Fitting an antibody to a charged surface of acetolactate synthase

A surface that mixes acidic, basic and greasy side chains poses a chemical problem: a binder must cover the nonpolar groups without stripping water from charges it cannot pair. The site considered here, on acetolactate synthase from Dethiosulfovibrio, presents this mixture along a helix and neighbouring strands. The binder is an antibody Fv. All structures and binding effects below come from calculation, not experiment.

Target sequence, possibly one domain of the enzyme: MYRRIGVLAQDEPGTMVRIASMVLRRGYDLVSFSAERGREDGLCWCRLEVAEGQERCDRMILQLRRLMETVEVVLFEGASDFERERRSA

Starting antibody: VH: EVQLVESGGGLVQPGGSLRLSCAASGFTFSKYRMHWVRQAPGKGLEWVASILPLVGITYYADSVKGRFTISADTSKNTAYLQMNSLRAEDTAVYYCARDLFGLGDPGILAYWGQGTLVTVSS VL: DIQMTQSPSSLSASVGDRVTITCRASQSILDELAWYQQKPGKAPKLLIYSASTLQSGVPSRFSGSRSGTDFTLTISSLQPEDFATYYCQQYLRYPLTFGQGTKVEIK

In silico complex, binder last:
Amino acid sequence: MYRRIGVLAQDEPGTMVRIASMVLRRGYDLVSFSAERGREDGLCWCRLEVAEGQERCDRMILQLRRLMETVEVVLFEGASDFERERRSA
Amino acid sequence: EVQLVESGGGLVQPGGSLRLSCAASGFTFSKYRMHWVRQAPGKGLEWVASILPLVGITYYADSVKGRFTISADTSKNTAYLQMNSLRAEDTAVYYCARDLFGLGDPGILAYWGQGTLVTVSS
Amino acid sequence: DIQMTQSPSSLSASVGDRVTITCRASQSILDELAWYQQKPGKAPKLLIYSASTLQSGVPSRFSGSRSGTDFTLTISSLQPEDFATYYCQQYLRYPLTFGQGTKVEIK
């Protein structure tokens, strides 16, 4: 079972690598990682899928929140695009 | 010095609308999550809504979804709570609160305003 | 949603007493729990976050601990200014949720 997480972070050259490295170095089962740079607000969304249970996923989310670059971490519940929902809200 | 000042409370009939304001100072407004927490007379605390002004991400309690809208105006350092379709059970003191950490762990409510009373009565 | 259940609902104590308030989460919240103090007519005041970390300016007689999903606020020697209502609150996930409160009264 995959859990889908979005990390909204400051768009700096090393941000993607730091996020992916934290997840992998801590031993989380990272199934997929994607990121898009170039937003006008100077931020980027990184999307992660992990094969982890709820408690380990919660720990990973807390660790992601504590990275200096992180603005927000979102756990996705279904098919909705977090950028589309954020823009709509 | 962090300061939060709520305003806009008052008496309103059921089905009515009211807009609360939370004027903020002493910190970089856009980088701290703002929350509304309410307390019915003689009752406990209930979280209502949160916003991160930098990006406009919002969260709502189920009891207010579709009726209340939280927003922020970074040019005025002010958060708002638009309350529509008000019910008697919305009667409460409404506090605004700011997170302890700017971009850290959300939901640690370190700074609070004085509260503004909303009374929903016929 | 994560429910927070406090006990007791109220207690009576004397100045100098050791007071213990318990809060139970309906599911694991790790250490993501805060304690607040509220006096009548006033806004709540943050005492403790991360289950056991004391907020700046809070007296050292306050302490917090965790055992699984059970969290405890302890006042080692109750002072006159500590008569208030205390709330726990989890912040692991939205919706943010509070316990129902514990009123500490003078005996």

Heavy and light chain residues carry the prefixes H: and L:, and target residues carry none. Numbering runs sequentially along each chain. Each variant is made from, and compared with, the best design so far, called the template.

The first variant combines H:L103I, H:P106S and L:L30E. In the heavy chain's CDR3, H:Leu103 rests on Val71 and H:Pro106 on Arg65, while L:Leu30, in the light chain's CDR1, lies against Glu55, Asp58 and Arg59 of the helix. With these swaps, the binder is predicted to grip the target far worse, and it finds no reliable pose. A glutamate beside two target acids may be repelled, but no single swap can be blamed.

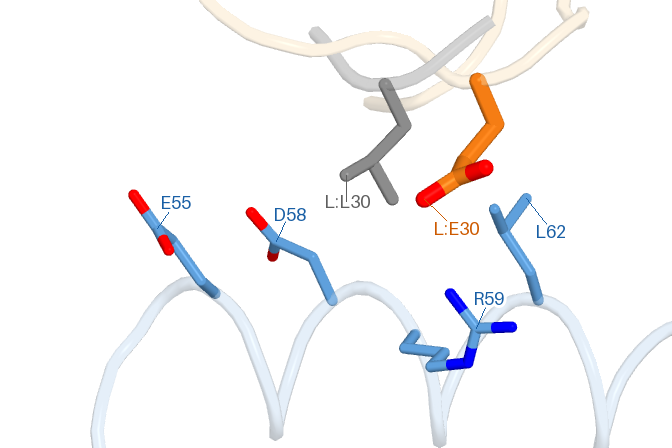
L:L30E beside Glu55, Asp58, Arg59 and Leu62, with the old side chain gray, the new one orange and target residues blue. Throughout, dashed lines are the polar contacts of just the one model drawn; a bond that most other predictions lack is treated as absent in the text.

H:G104D and L:R93L replace a glycine that grazes Arg65 and a light chain CDR3 arginine that forms a salt bridge with Asp58. After these swaps, the binder is expected to bind far more loosely, with no dependable placement. Leucine cannot pair with Asp58, and aspartate may not fit where glycine sits.

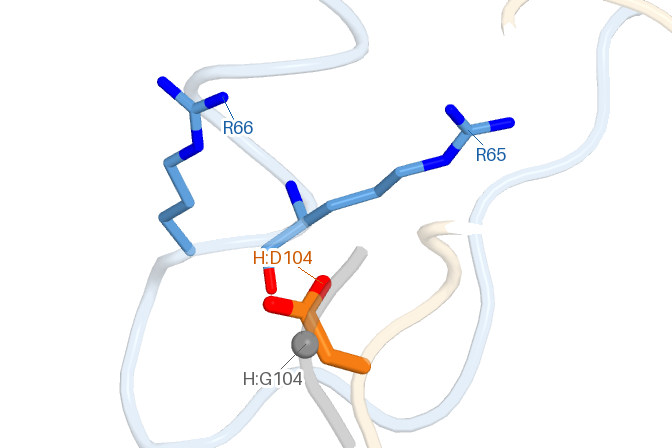
H:G104D laid onto the template's pose, near Arg65 and Arg66.

H:R33V comes with H:T58V. H:Arg33, in CDR1, hydrogen-bonds to the Val71 backbone and pairs with Glu72, whereas H:Thr58 has no lasting target contact. The substitutions greatly reduce predicted affinity and leave the complex ill defined. Losing the arginine is the likelier cause, since a valine side chain can make neither bond.

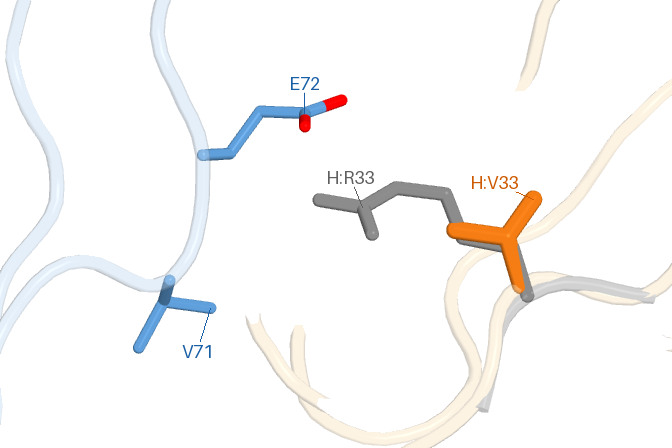
H:R33V laid onto the template's pose, near Val71 and Glu72.

L:D31E lengthens a CDR1 acid that has no steady partner on the target. With this swap, the binder is predicted to grip better. L:Glu31 forms a salt bridge with Arg59, and the L:Leu92 backbone gains a hydrogen bond to Arg65. The extra methylene probably brings the charge within reach. This variant becomes the template.

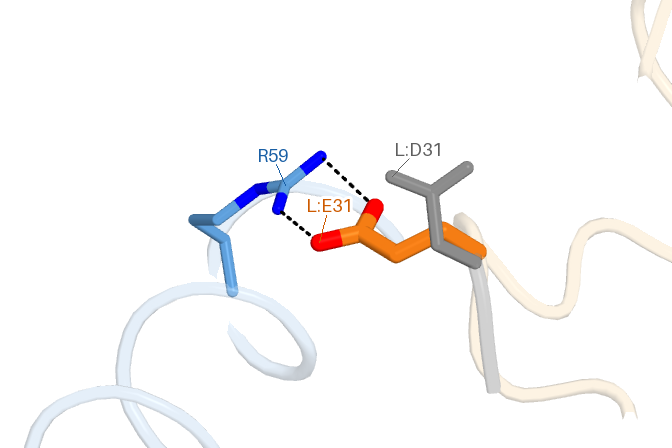
L:D31E beside Arg59.

L:R93N alters only the partner of Asp58. After this swap, the binder is expected to bind far more loosely, and no convincing pose emerges. Asparagine is polar but short and neutral, so the result suggests that this position needs arginine's reach, its charge or both.

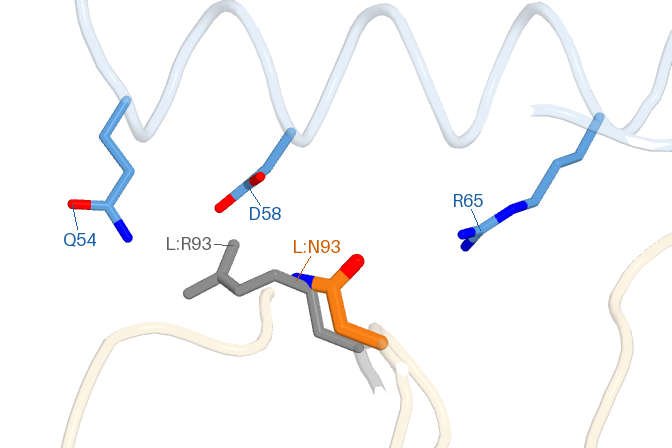
L:R93N with Gln54, Asp58 and Arg65.

H:R33T, H:Y59R and L:L92F span both chains. H:Arg33 bonds to Val71 and Glu72, H:Tyr59 in CDR2 hydrogen-bonds to Glu72, and L:Leu92 lies against Asp58 and Leu62 while its backbone bonds to Arg65. These substitutions sharply reduce predicted affinity, and the binder's position becomes uncertain. Disturbing strand and helix contacts together leaves the cause unresolved.

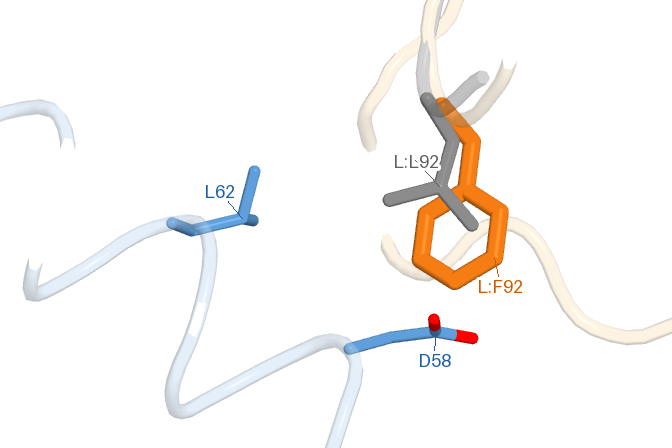
L:L92F laid onto the template's pose, near Asp58 and Leu62.

L:L92Y puts a ring in place of that same CDR3 leucine on Asp58 and Leu62. With this swap, the binder is predicted to grip far worse, again without a trustworthy pose. A rigid aromatic ring probably fits poorly in the leucine's space, which would also be consistent with the phenylalanine variant.

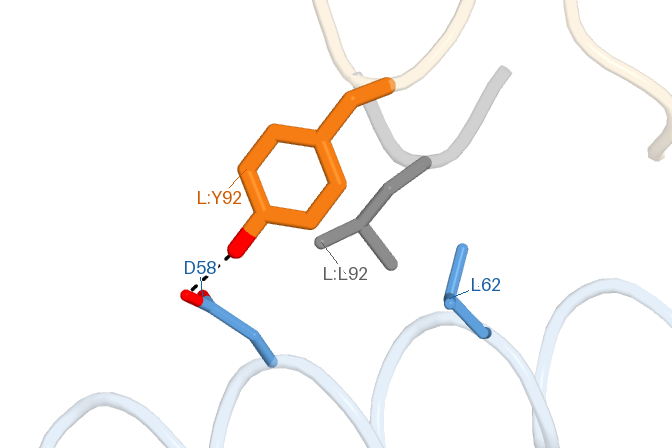
L:L92Y beside Asp58 and Leu62.

H:I57H, H:L103Y and H:D105P follow. In the template, H:Ile57 of CDR2 touches Glu72, H:Leu103 covers Val71, and H:Asp105 pairs with Arg66. After these swaps, the binder is predicted to bind more tightly. H:His57 lies against and hydrogen-bonds to Glu72 and Arg86, and also bonds to the Arg87 backbone. H:Tyr103 still covers Val71, while H:Pro105 only brushes Arg65. Arg66 loses its salt bridges to H:Asp105 and L:Glu32, and Glu72 its bridge to H:Arg33. Histidine plausibly suits these charged neighbours better than isoleucine, although the credit cannot be divided. All three swaps enter the template.

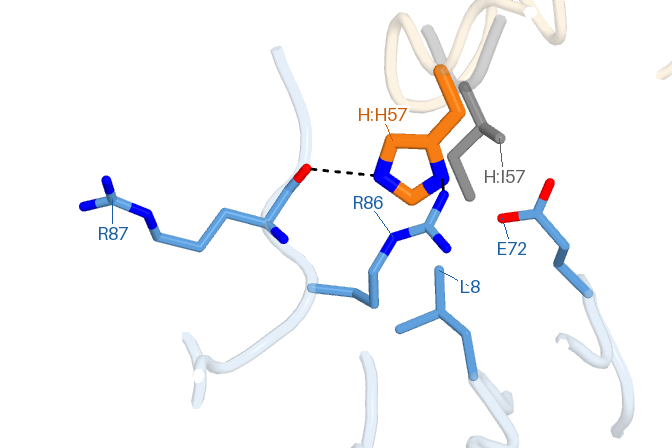
H:I57H among Leu8, Glu72, Arg86 and Arg87.

H:P106Q, L:S28R and L:E32F replace the proline on Arg65, a CDR1 serine that skims Glu55, and a glutamate resting on Leu62. The substitutions greatly reduce predicted affinity, and no clear binding mode remains. Losing proline's restraint on the loop may matter, as may the added bulk against the helix.

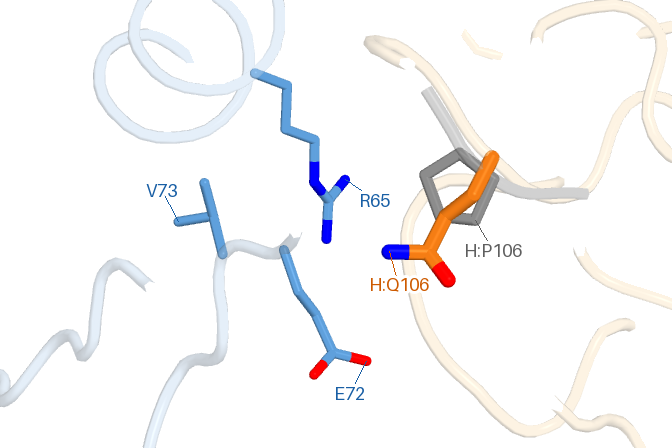
H:P106Q laid onto the template's pose, near Arg65, Glu72 and Val73.

H:R33V now appears alone, in a template where the arginine bonds to the Val71 backbone but lacks its salt bridge. With this swap, the binder is predicted to grip far worse and cannot be placed reliably. The arginine thus seems important even without the ion pair, probably because it satisfies an exposed backbone group on the strand.

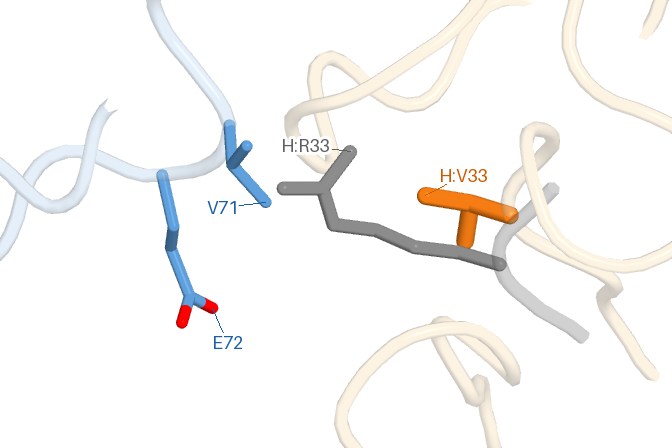
H:R33V beside Val71 and Glu72.

H:V55F and L:L30F enlarge two aliphatic residues. H:Val55, in CDR2, touches Leu8 and Ser88 and shares a backbone hydrogen bond with Ala89. L:Leu30 contacts Glu55, Asp58, Arg59 and Leu62. After these swaps, the modelled binding is far looser. L:Phe30 keeps the same neighbours, but H:Phe55 keeps only Leu8. Arg59 loses its bridge to L:Glu31, along with its closeness to the like charge of framework residue L:Arg66. Either ring may be displacing nearby contacts.

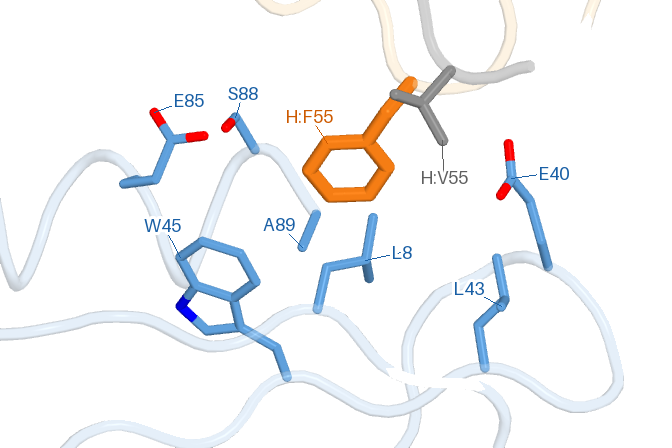
H:V55F with nearby target residues, including Leu8, Ser88 and Ala89.

H:H57W, H:Y103T and L:R93S replace the histidine bonded to Glu72, Arg86 and Arg87, the tyrosine on Val71, and the arginine paired with Asp58. These substitutions sharply reduce predicted affinity, leaving no credible pose. Given the asparagine result, losing L:Arg93 could be enough, so little is learned about the other two.

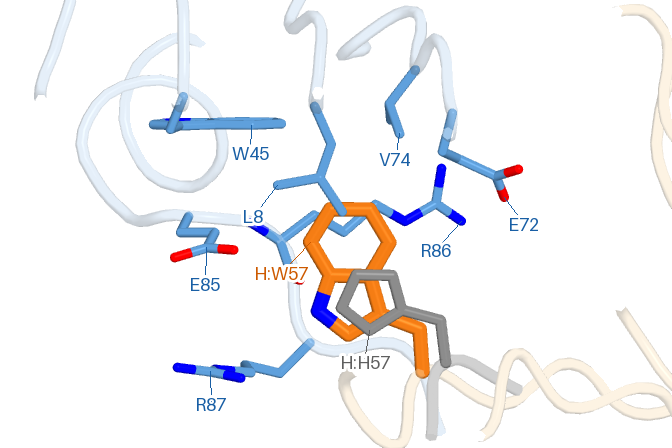
H:H57W among target residues including Trp45, Glu72, Arg86 and Arg87.

H:D99N and L:Y91T alter one residue in each CDR3, neither in steady contact with the target. With these swaps, the binder is predicted to grip better. The new residues also stay off the target, yet H:Arg33 regains its bridge to Glu72, H:Gly104 gains a backbone hydrogen bond with Thr70, and H:Pro105 settles onto Arg65. The effect appears indirect, perhaps through loop shape, and could come from either swap. Both join the template.

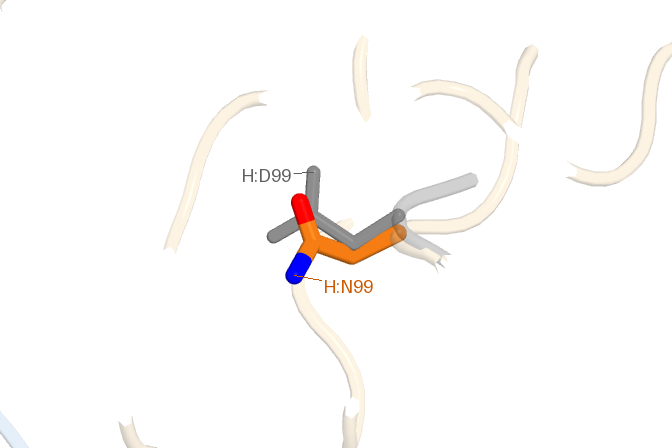
H:D99N, with no target residue near enough to be drawn.

H:F101N and H:G102Y change adjacent CDR3 residues that have no persistent target contact. After these swaps, the binder is predicted to bind more loosely. H:Asn101 finds no partner, H:Tyr102 grazes Met68, and H:Tyr103 moves from Val71 to Met68. The H:Gly104 backbone trades Thr70 for Arg65, H:Arg33 loses its bridge to Glu72, and L:Glu31 gains one to Arg66. The loop seems to slide off the strand, for too little return.

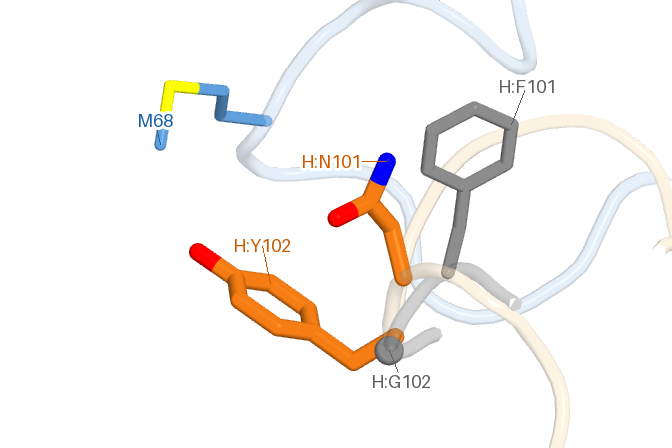
H:G102Y and H:F101N near Met68.

H:G104W replaces the glycine whose backbone now hydrogen-bonds to those of Thr70 and Val71. The substitution greatly reduces predicted affinity. Tryptophan contacts Arg65, Val71, Glu72 and Val73 and bonds to the Val71 backbone, but the Thr70 bond disappears. H:Arg33 loses Val71, H:Pro105 loses Arg65, and L:Leu92 loses Asp58. A large side chain can evidently gain contacts of its own while costing its neighbours theirs, probably by wedging the surfaces apart.

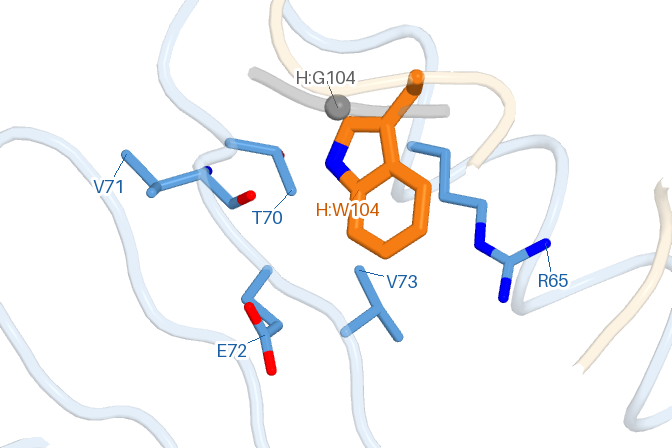
H:G104W among Arg65, Thr70, Val71, Glu72 and Val73.

H:Y103N exchanges the ring covering Val71 for a small amide. With this swap, the binder is predicted to grip worse. H:Asn103 hydrogen-bonds to the Leu67 backbone instead, while H:Gly104 loses Thr70 and H:Pro105 loses Arg65. Nonpolar contact with Val71, which leucine also supplies, probably helps hold the loop in place.

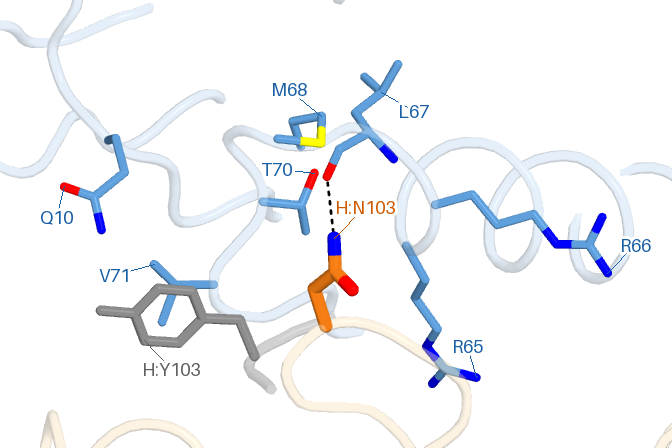
H:Y103N with nearby target residues, including Arg65, Leu67, Thr70 and Val71.

H:P106G, L:L30K and L:R93P remove the proline on Arg65, the leucine lying along the helix, and the arginine paired with Asp58. After these swaps, the binder is expected to bind far more loosely and has no settled pose. Lysine might suit the nearby acids, but any benefit is hidden, and losing L:Arg93 could again be explanation enough.

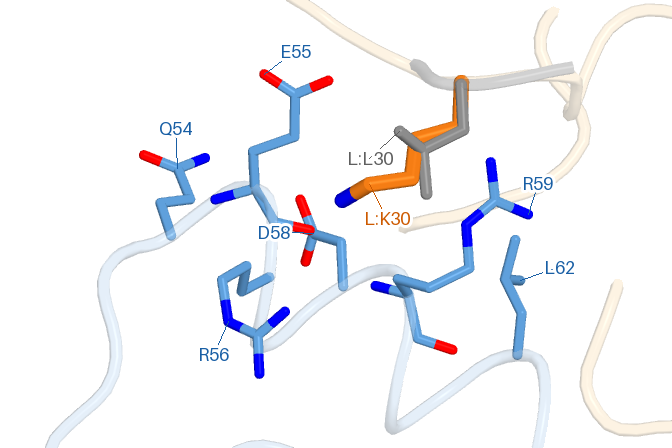
L:L30K laid onto the template's pose, near Glu55, Asp58, Arg59 and Leu62.

H:G102Y on its own replaces a CDR3 glycine with no stable target contact. The substitution greatly reduces predicted affinity. The tyrosine grazes Met68, and the earlier rearrangement recurs: H:Tyr103 leaves Val71, H:Gly104 leaves Thr70, and H:Arg33 loses Glu72. This swap therefore suffices for the shift, perhaps because the loop needs glycine's backbone freedom. The contacts do not explain why the predicted loss is milder alongside H:F101N.

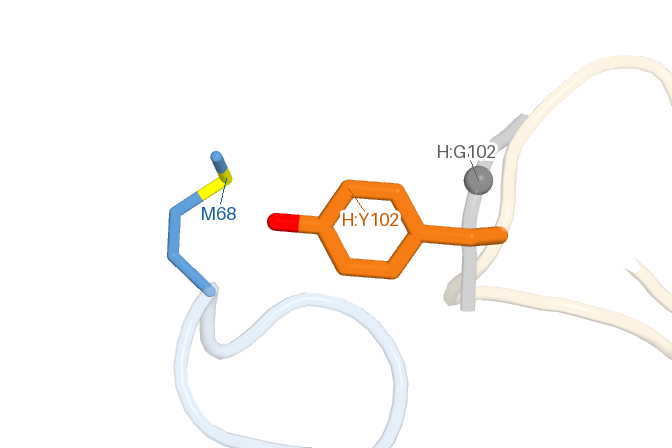
H:G102Y near Met68.

The best design overall carries L:D31E, H:I57H, H:L103Y, H:D105P, H:D99N and L:Y91T. It is predicted to bind far better than the starting antibody, with a confidently modelled interface.

Final antibody: VH: EVQLVESGGGLVQPGGSLRLSCAASGFTFSKYRMHWVRQAPGKGLEWVASILPLVGHTYYADSVKGRFTISADTSKNTAYLQMNSLRAEDTAVYYCARNLFGYGPPGILAYWGQGTLVTVSS VL: DIQMTQSPSSLSASVGDRVTITCRASQSILEELAWYQQKPGKAPKLLIYSASTLQSGVPSRFSGSRSGTDFTLTISSLQPEDFATYYCQQTLRYPLTFGQGTKVEIK

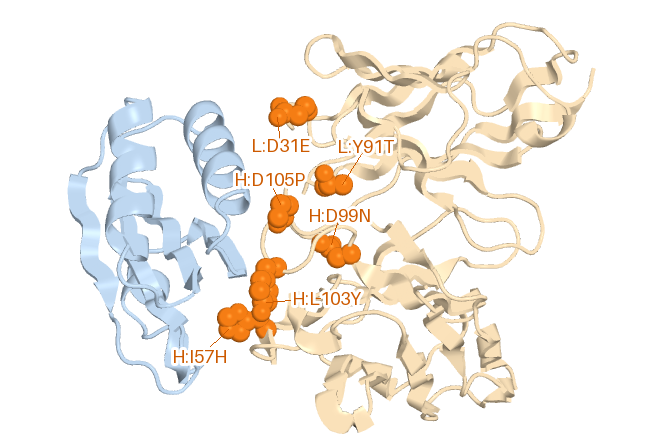
The whole final complex, with the target pale blue, the binder pale orange and side chains that differ from the start as orange spheres.

At the strand, the predictions favor a binder that satisfies the backbone of Thr70 and Val71 and surrounds Glu72 with hydrogen-bond donors. Arginine at H:33 and glycine at H:104 have the clearest support, with H:His57 and H:Tyr59 completing the polar network. Val71 is best covered by a sizeable side chain with a nonpolar face, such as H:Tyr103, helped by H:Leu54. Prolines at H:105 and H:106 rest on Arg65, though neither is tested alone.

At the helix, the predictions favor long, complementary charges, with L:Arg93 for Asp58 and L:Glu31 for Arg59, beside leucines at L:92 and, less certainly, L:30. They disfavor removing the arginine at H:33 or L:93, putting an aromatic ring at L:92, and adding bulk at H:102 or H:104. Residues that do not touch the target also deserve attention, since they appear to decide how well the contacting loops sit.